Mutating a Minibinder Against an Archaeal PKD Domain-Containing Protein

The target is a PKD domain-containing protein from Methanosarcina barkeri.

Target sequence: MDADGKNKVQLTTDSARDSFPVWSTDGKKIAFYSERGGDRGIYTLTLENGNKPVADFSASPTSENMPLKVKFTDKSSNVPISWKWSFGNGKTSTLKSPAYTYSKAGKYTVSLTVKNAKGSSTKTISGYVTVSKK

Starting sequence of the 64-residue binder: SEELYIVKVEYAGKDMSKKEFKEFKKRMIRRAKEIIYHYSGYPAEFLGAQDEPDRITLVFLVKQ

Co-folded model of the target and the binder:
């Protein structure tokens, strides 16, 4: 890399060369080389404007005898920064992916509300968890 | 006014230890802040990340 600016392709001339991105022609993608942290290669960063999150989740198991411990997994898109779970029996959680134990038989409606700075989204699955009597 | 920026970091399935990934993530956050500053003209506040096997999605807030 010439220090005299002979080569206008912005190149990557110092120890921070893993640090000087090259923009794509549309201005939305930036490529750079990284050699720190024990992994080397070319990495692509894509810059986007953010949108409000879209809530999504899964759970396992969803149907067994009481007591039933369920692991809930956040699958929301557009990168939430907060979570609020409703387990269908008045109990809630603010963990991203909580585990919760149902002590009583019933069919429980589960909801997840997620938020970021652009807004919030809620997904509700009616009767999602079925807890049977022993 | 506030603008939300997303930076998606694609790293092609590189294998990293937990420690290496933690340091890599710090570098990507710092890099993303620099890029957002050059793009927007304003400093960015890191809000959080979503880690996936082949990608990190970083979220930033810019106040103008």
């Amino acid at each position: 890399m010439d220090a005299d600016g002979k080569n206008k392709v912005q190149l990557t001339t110092d120890s921070a060369r893993d640090s000087f991105p090259v923009w794509s022609t549309d201005g939305k993608k930036i490529a750079f080389y990284s050699e720190r942290g024990g992994d080397r290669g070319i990495y692509t960063l894509t810059l986007e404007n953010g949108n409000k999150p879209v809530a999504d989740f899964s759970a396992s198991p969803t149907s067994e005898n009481m007591p039933l411990k369920v692991k809930f997994t956040d699958k929301s898109s557009n990168v939430p920064i907060s979570w609020k779970w409703s387990f269908g029996n008045g109990k809630t959680s603010t963990l991203k992916s909580p585990a919760y134990t149902y002590s009583k038989a019933g069919k429980y409606t589960v909801s997840l509300t997620v938020k970021n700075a652009k807004g919030s989204s809620t997904k509700t699955i009616s009767g999602y968890v079925t807890v049977s009597k022993k | 006014s506030e603008e939300l920026y997303i930076v998606k970091v694609e790293y092609a399935g590189k294998d990293m230890s937990k420690k290496e990934f933690k340091e890599f993530k710090k570098r990507m956050i710092r890099r993303a802040k620099e890029i957002i500053y050059h793009y927007s003209g304003y400093p960015a506040e890191f809000l959080g990340a979503q880690d996936e096997p082949d990608r990190i999605t970083l979220v930033f807030l810019v106040k103008q």

All structures and binding outcomes described here are computer predictions, not laboratory measurements.

1. The first mutant changes binder arginine 27 to tryptophan. Arg27, in the binder's helix, lies against target Arg36. When this mutation is introduced, predicted binding is left essentially unchanged. The mutant cannot be placed on the target with confidence, so the contacts of the tryptophan are unknown. Replacing a positive charge beside another positive charge might seem helpful, but no benefit appears, and the starting design remains the parent sequence.

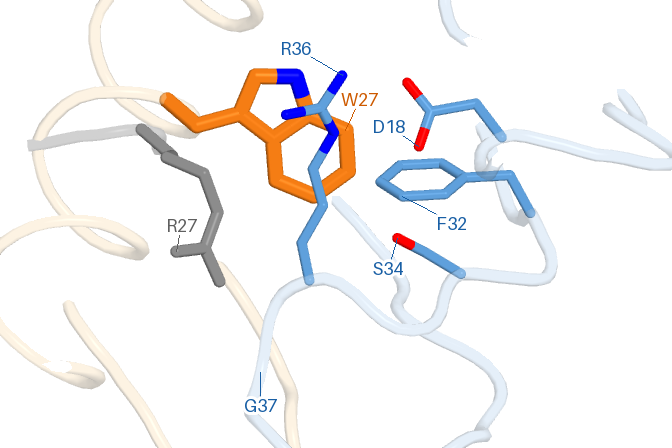
Arginine 27 to tryptophan near target Asp18, Phe32 and Arg36, with the old side chain in gray, the new one in orange and target residues in blue. These views use one predicted model apiece and draw its polar contacts as dashes; only those that persist from model to model count as bonds in the text.

2. Leucine 4, in the binder's first strand, is changed to phenylalanine. Leu4 forms a backbone hydrogen bond with target Gly50 and rests against Gly50, Asn116 and Lys118. The predicted affinity of this mutant, set against the parent sequence, comes out ahead. Phe4 keeps those interactions and also reaches target Ala117. The broad, flat ring probably covers this loop surface more fully than the branched leucine can. The mutant becomes the parent sequence.

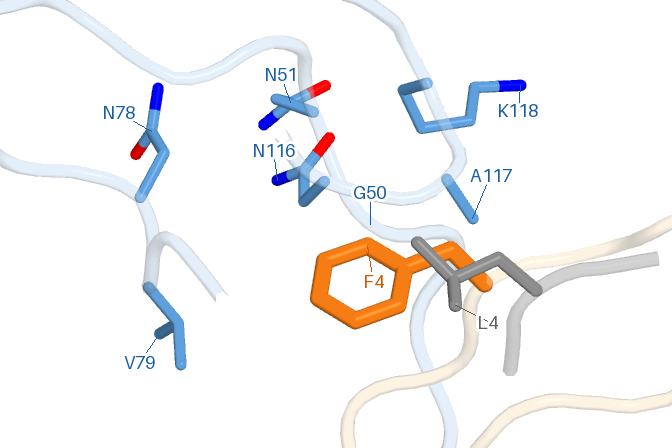
Leucine 4 to phenylalanine, with target Gly50, Asn116, Ala117 and Lys118 among the surrounding residues.

3. Aspartate 15 is changed to glycine. Asp15 lies in the loop preceding the binder's helix and has no persistent contact with the target. The mutation yields what is predicted to be a looser binder. No reliable bound structure emerges, and the contacts do not explain the loss. One possibility is that glycine, with its greater backbone freedom, loosens a loop whose neighboring residues, Lys14 and Met16, do meet the target. Asp15 is retained.

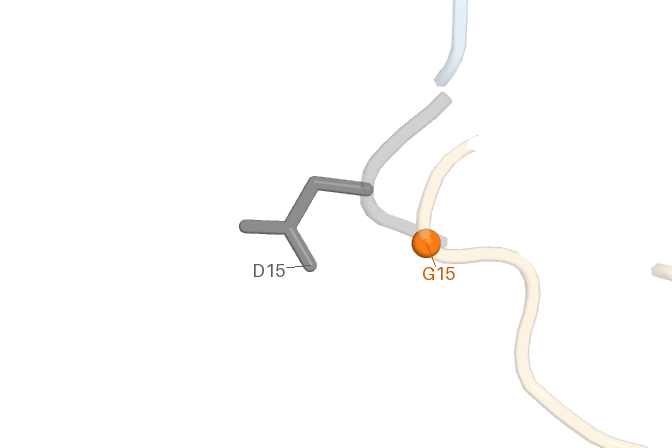
Aspartate 15 to glycine, with no target residue near enough to be drawn.

4. Lysine 63, at the end of the binder's third strand, is changed to arginine. The lysine makes no lasting contact with the target. The modelled hold on the target is neither tighter nor looser. Arg63 also stays clear of the target, while elsewhere binder Arg27 loses its contact with target Arg36. A swap that preserves charge away from the interface would be expected to matter little. The parent sequence stands.

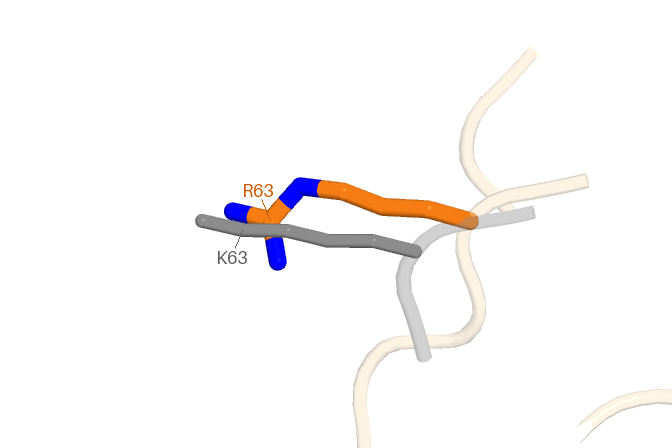
Lysine 63 to arginine, with no target residue close enough to appear.

5. This mutant changes isoleucine 6 to asparagine and valine 7 to tyrosine, both in the binder's first strand. Ile6 forms a backbone hydrogen bond with target Glu48 and touches Gly50, while Val7 sits against target Leu45. The binder bearing both mutations is predicted to stick far worse than the parent sequence, and its position on the target becomes uncertain. Isoleucine and valine branch at the beta carbon and favor the extended conformation needed for strand pairing. Asparagine is polar and a poorer strand former, and tyrosine may be too large for the space beside Leu45. Either or both could be responsible, and neither is kept.

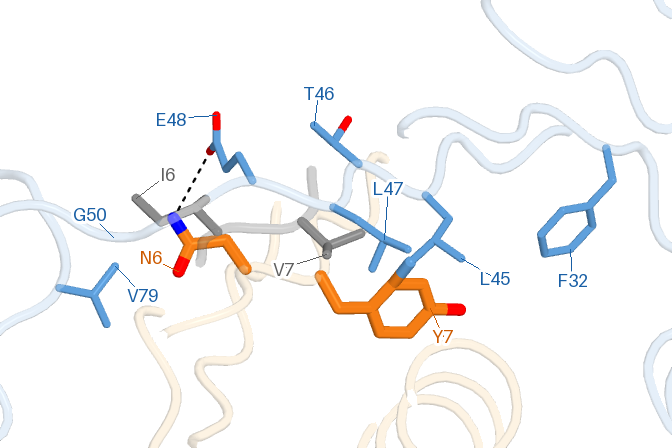
Isoleucine 6 to asparagine and valine 7 to tyrosine, beside target residues including Leu45, Leu47, Glu48 and Gly50.

6. Phenylalanine 24, in the binder's helix, is changed to isoleucine. The ring contacts target Asp39 and Tyr43. With this mutation in the parent sequence, computed binding stays about the same. Ile24 still meets Tyr43 but no longer reaches Asp39, and binder Lys14 loses its own contact with Tyr43. A smaller hydrophobic group appears to suffice here, so an aromatic ring is probably not essential. With nothing gained, Phe24 stays.

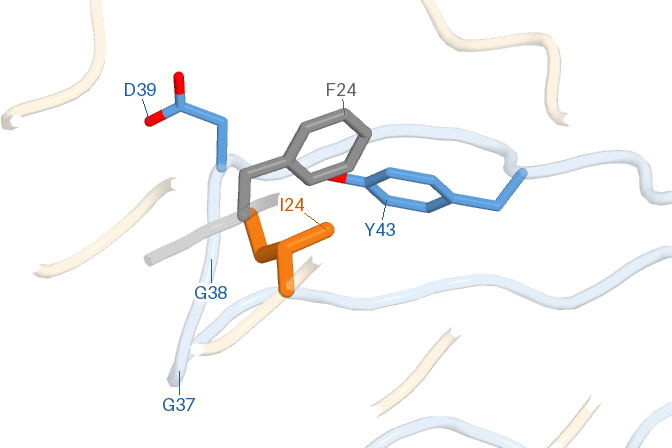
Phenylalanine 24 to isoleucine, near target Gly37, Gly38, Asp39 and Tyr43.

7. Glutamate 20 is changed to lysine and arginine 31 to serine, both in the binder's helix. Glu20 has no stable target contact, whereas Arg31 forms a salt bridge with target Asp18 and lies against Phe32 and Leu45. In predicted affinity, the double mutant comes out behind the parent sequence. It has no dependable bound structure. Serine has neither the charge for the salt bridge nor the length to cover the hydrophobic residues, which makes it the more obvious suspect. The charge reversal at position 20 may also contribute, however, since neither mutation is tested alone. Both are discarded.

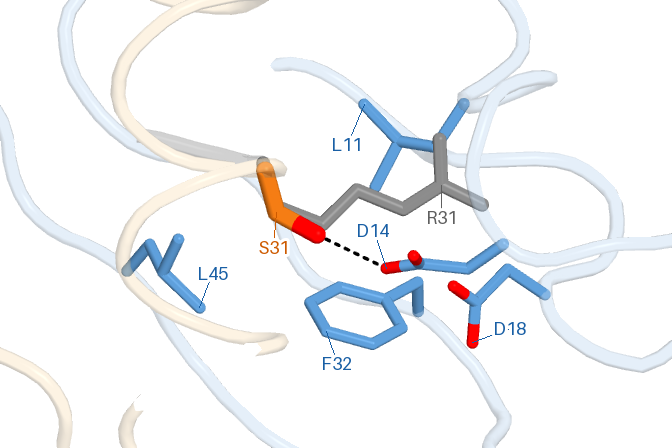
Arginine 31 to serine, with nearby target residues including Asp18, Phe32 and Leu45.

8. Binder phenylalanine 4 is changed to glutamine. Phe4 lies against target Gly50, Asn116, Ala117 and Lys118, and its backbone is hydrogen bonded to Gly50. The result is a looser binder in the prediction, with no trustworthy placement on the target. Glutamine could in principle make the same backbone bond, so the loss probably arises from its flexible, polar side chain. Together with the earlier advantage of phenylalanine over leucine, this suggests that the site favors a broad nonpolar face. Phe4 remains in the parent sequence.

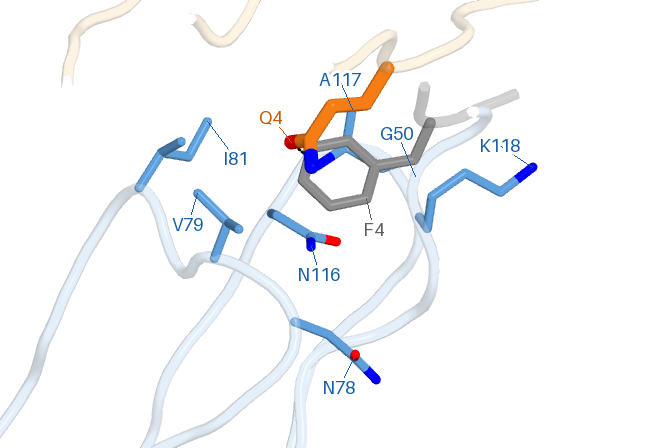
Phenylalanine 4 to glutamine, near target Gly50, Val79, Asn116, Ala117 and Lys118.

9. Glutamine 50, in the binder's second strand, is changed to methionine. Gln50 only grazes target Val79. The predicted hold on the target becomes much looser, and the complex can no longer be modelled with confidence. So slight a contact does not account for so large an effect. Methionine is similar in length to glutamine but lacks its amide, so the position may need a group that can form hydrogen bonds. The parent sequence keeps Gln50.

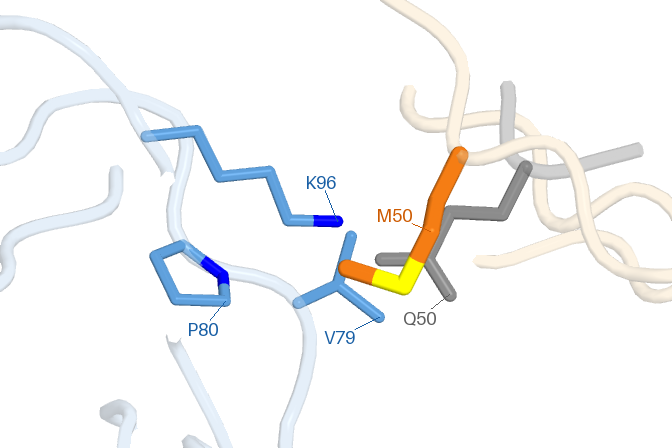
Glutamine 50 to methionine, beside target Val79, Pro80 and Lys96.

10. This mutant changes glutamate 10 to aspartate in the binder's first strand and threonine 57 to glutamine in its third. Glu10 forms a backbone hydrogen bond with target Thr44, and Thr57 has no consistent target contact. The binder bearing both is predicted to stick better than the parent sequence. Asp10 preserves the backbone bond, and the longer Gln57 reaches target Val79. Binder Gln50 now also settles against Val79 and forms hydrogen bonds to the backbone of target Ser76 and Val79, which methionine's side chain could not do. Binder Tyr5 loses contact with target Asn49. Closer engagement of the Val79 loop plausibly explains the gain, although the share of each mutation is unknown. Both enter the parent sequence.

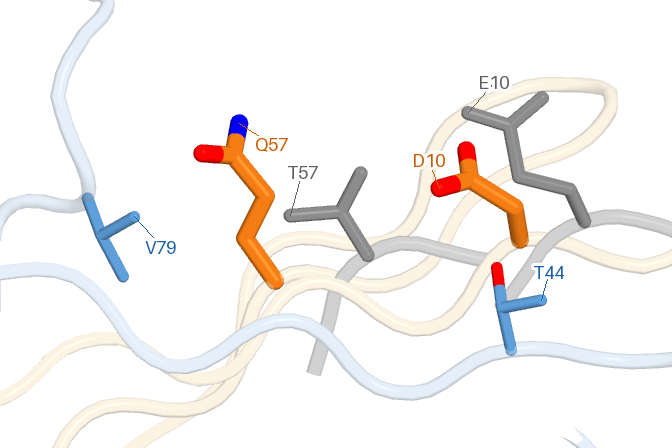
Glutamate 10 to aspartate and threonine 57 to glutamine, with target Thr44 and Val79.

11. Valine 59, in the binder's third strand, is changed to alanine. Val59 presses against target Val79. When this mutation is introduced into the parent sequence, predicted binding is greatly improved. Ala59 still touches Val79; elsewhere, binder Lys14 gains contact with target Gly41, and binder Ile6 loses contact with target Gly50. These small shifts do not by themselves explain the size of the gain. A reasonable inference is that valine crowds Val79, and that a lone methyl group lets the two surfaces fit more comfortably. Ala59 is carried forward.

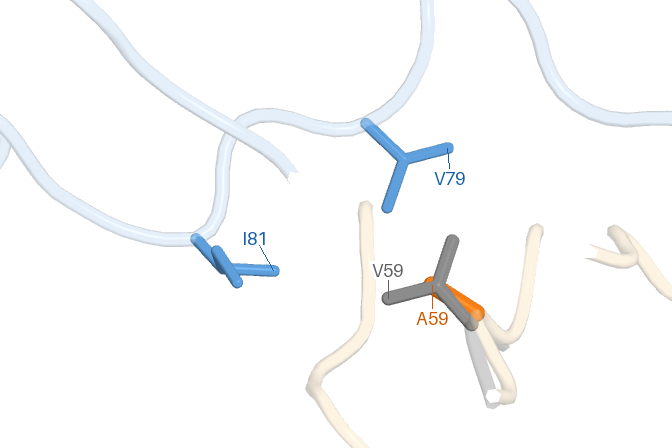
Valine 59 to alanine, next to target Val79 and Ile81.

12. Lysine 18 is changed to glutamate and histidine 38 to arginine, both in the binder's helix. Lys18 makes no regular contact with the target, and His38 rests on target Trp23. The computed affinity of the mutant comes out even with that of the parent sequence. Glu18 remains free of the target, and Arg38 takes over the contact with Trp23. Binder Arg31 gains contact with target Leu45, while binder Lys14 loses target Gly41. Histidine and arginine both have planar groups that can lie against an indole ring, which may make them interchangeable here. Neither mutation is adopted.

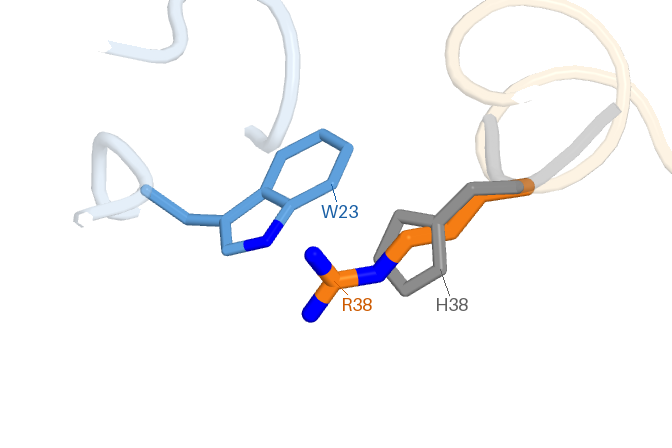
Histidine 38 to arginine, beside target Trp23.

13. Binder alanine 59, whose methyl group touches target Val79, is changed to arginine. This mutation yields a far looser binder in the model, and no convincing bound arrangement is found. Arginine probably forces a long, charged side chain into a tight space against a nonpolar residue. The results at this position fit a size limit, with alanine preferred to valine and arginine strongly disfavored. Ala59 is retained.

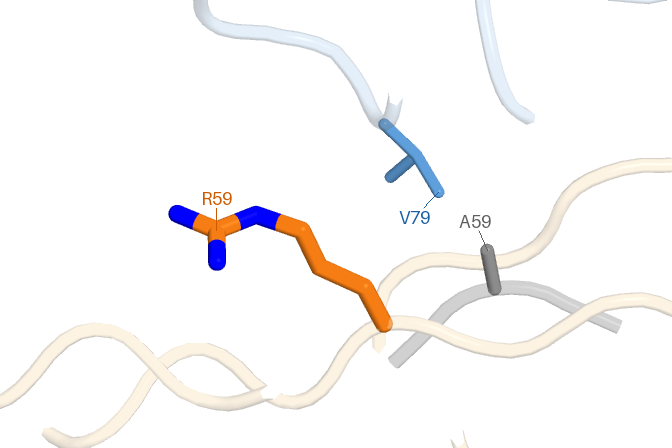
Alanine 59 to arginine, beside target Val79.

14. Isoleucine 35, in the binder's helix, is changed to leucine. Ile35 sits in a hydrophobic patch formed by target Trp23, Ile30, Leu45 and Leu47. The expected hold on the target is neither stronger nor weaker. Leu35 covers the same patch and also touches target Lys28, while binder Lys14 loses contact with target Gly41. The patch seems to accept either isomer, presumably because their volume and hydrophobicity are alike. The parent sequence is unchanged.

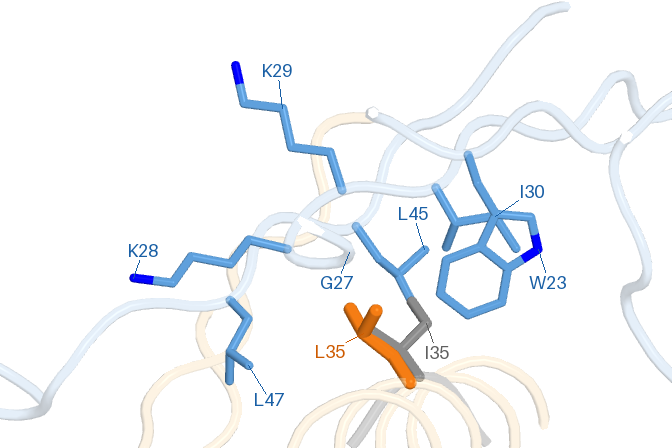
Isoleucine 35 to leucine, among target residues including Trp23, Lys28, Ile30, Leu45 and Leu47.

15. This mutant changes tyrosine 11 to phenylalanine, in the loop after the binder's first strand, and histidine 38 to arginine in the helix. Tyr11 only brushes target Tyr43, and His38 lies on target Trp23. The mutant is predicted to stick about as well as the parent sequence. Phe11 makes fuller contact with Tyr43, and Arg38 again meets Trp23. The tyrosine hydroxyl appears dispensable, and the added contact brings no evident benefit in this combination. Neither mutation is kept.

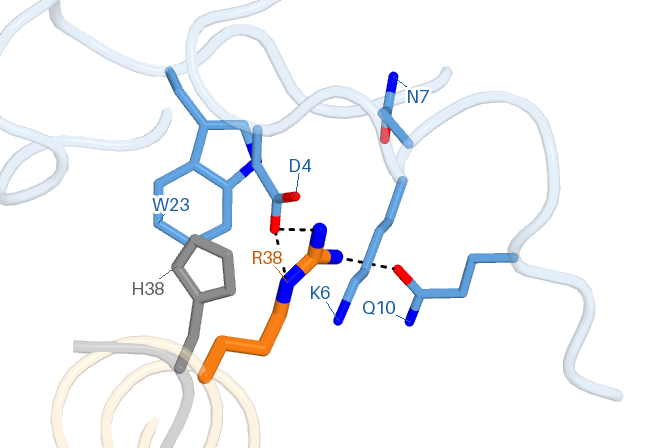
Histidine 38 to arginine, with target Asp4, Lys6, Asn7, Gln10 and Trp23.

16. Glutamate 20, near the start of the binder's helix, is changed to aspartate. In the current parent sequence, Glu20 makes marginal contact with target Gly38. Predicted binding is left essentially unchanged. The shorter Asp20 has no sustained target contact, and binder Lys14 gains a hydrogen bond to the backbone of target Arg40. The reach of this acidic side chain seems unimportant, although a swap that keeps the charge cannot show whether the charge matters. Glu20 stays.

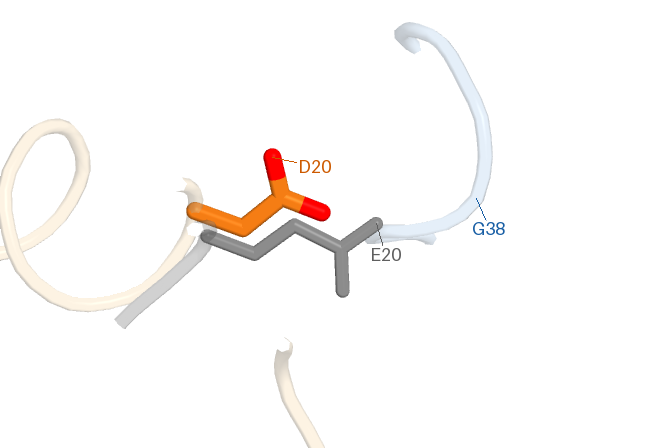
Glutamate 20 to aspartate, near target Gly38.

17. Binder tyrosine 11, with its light contact to target Tyr43, is changed to leucine. The modelled affinity of the mutant is on a level with that of the parent sequence. Leu11 makes no persistent contact with the target. Since neither fuller contact through phenylalanine nor loss of contact through leucine shifts the outcome, position 11 probably contributes little to the interface. Tyr11 is retained.

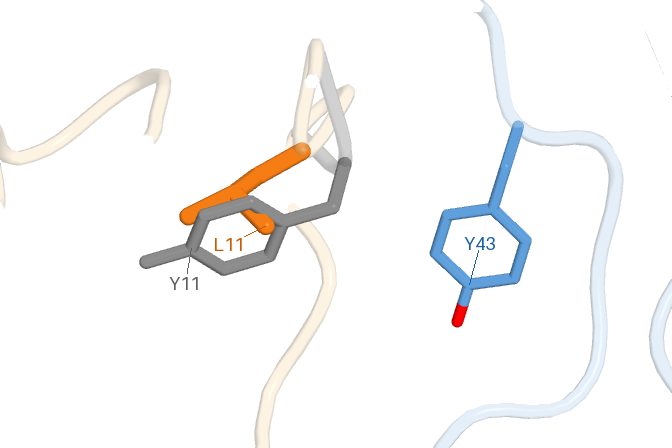
Tyrosine 11 to leucine, near target Tyr43.

The best design is mutant 11, which combines leucine 4 to phenylalanine, glutamate 10 to aspartate, threonine 57 to glutamine and valine 59 to alanine. It is predicted to bind far better than the starting design, and its interface is modelled with confidence.

Final sequence: SEEFYIVKVDYAGKDMSKKEFKEFKKRMIRRAKEIIYHYSGYPAEFLGAQDEPDRIQLAFLVKQ

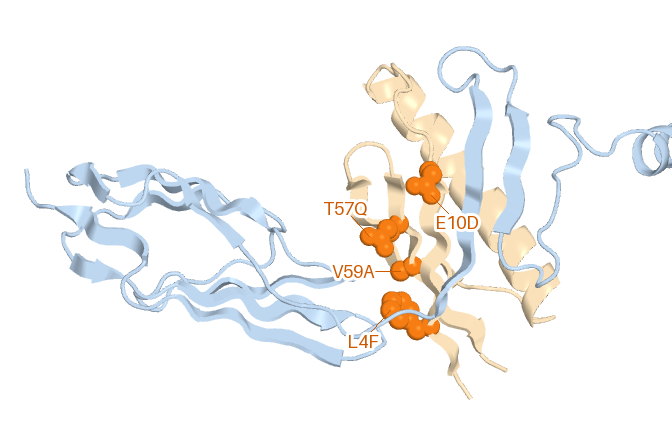
The final complex, with the target in pale blue, the binder in pale orange and the side chains that differ from the start as orange spheres.

Against this target, the predictions favor a binder whose first strand pairs with the target backbone from Thr44 to Gly50, through binder positions 4, 6, 8 and 10, with a salt bridge from binder Lys8 to target Glu48. Position 4 does best with an aromatic ring against target Asn116 to Lys118, and positions 6 and 7 are safest as beta-branched hydrophobic residues. In the helix, either isoleucine or leucine at position 35 suits the patch around target Trp23 and Leu47, and a hydrophobic residue at 24 covers target Tyr43. Around target Val79, the favored arrangement is a small alanine at 59, a hydrogen-bonding glutamine at 50 and, less certainly, glutamine at 57.

The predictions disfavor arginine at 59, methionine at 50, glutamine at 4 and glycine at 15. They also disfavor asparagine 6 combined with tyrosine 7, and lysine 20 combined with serine 31, so Arg31 is prudent to keep. The substitutions tried at positions 11, 18, 27, 38 and 63 make little predicted difference.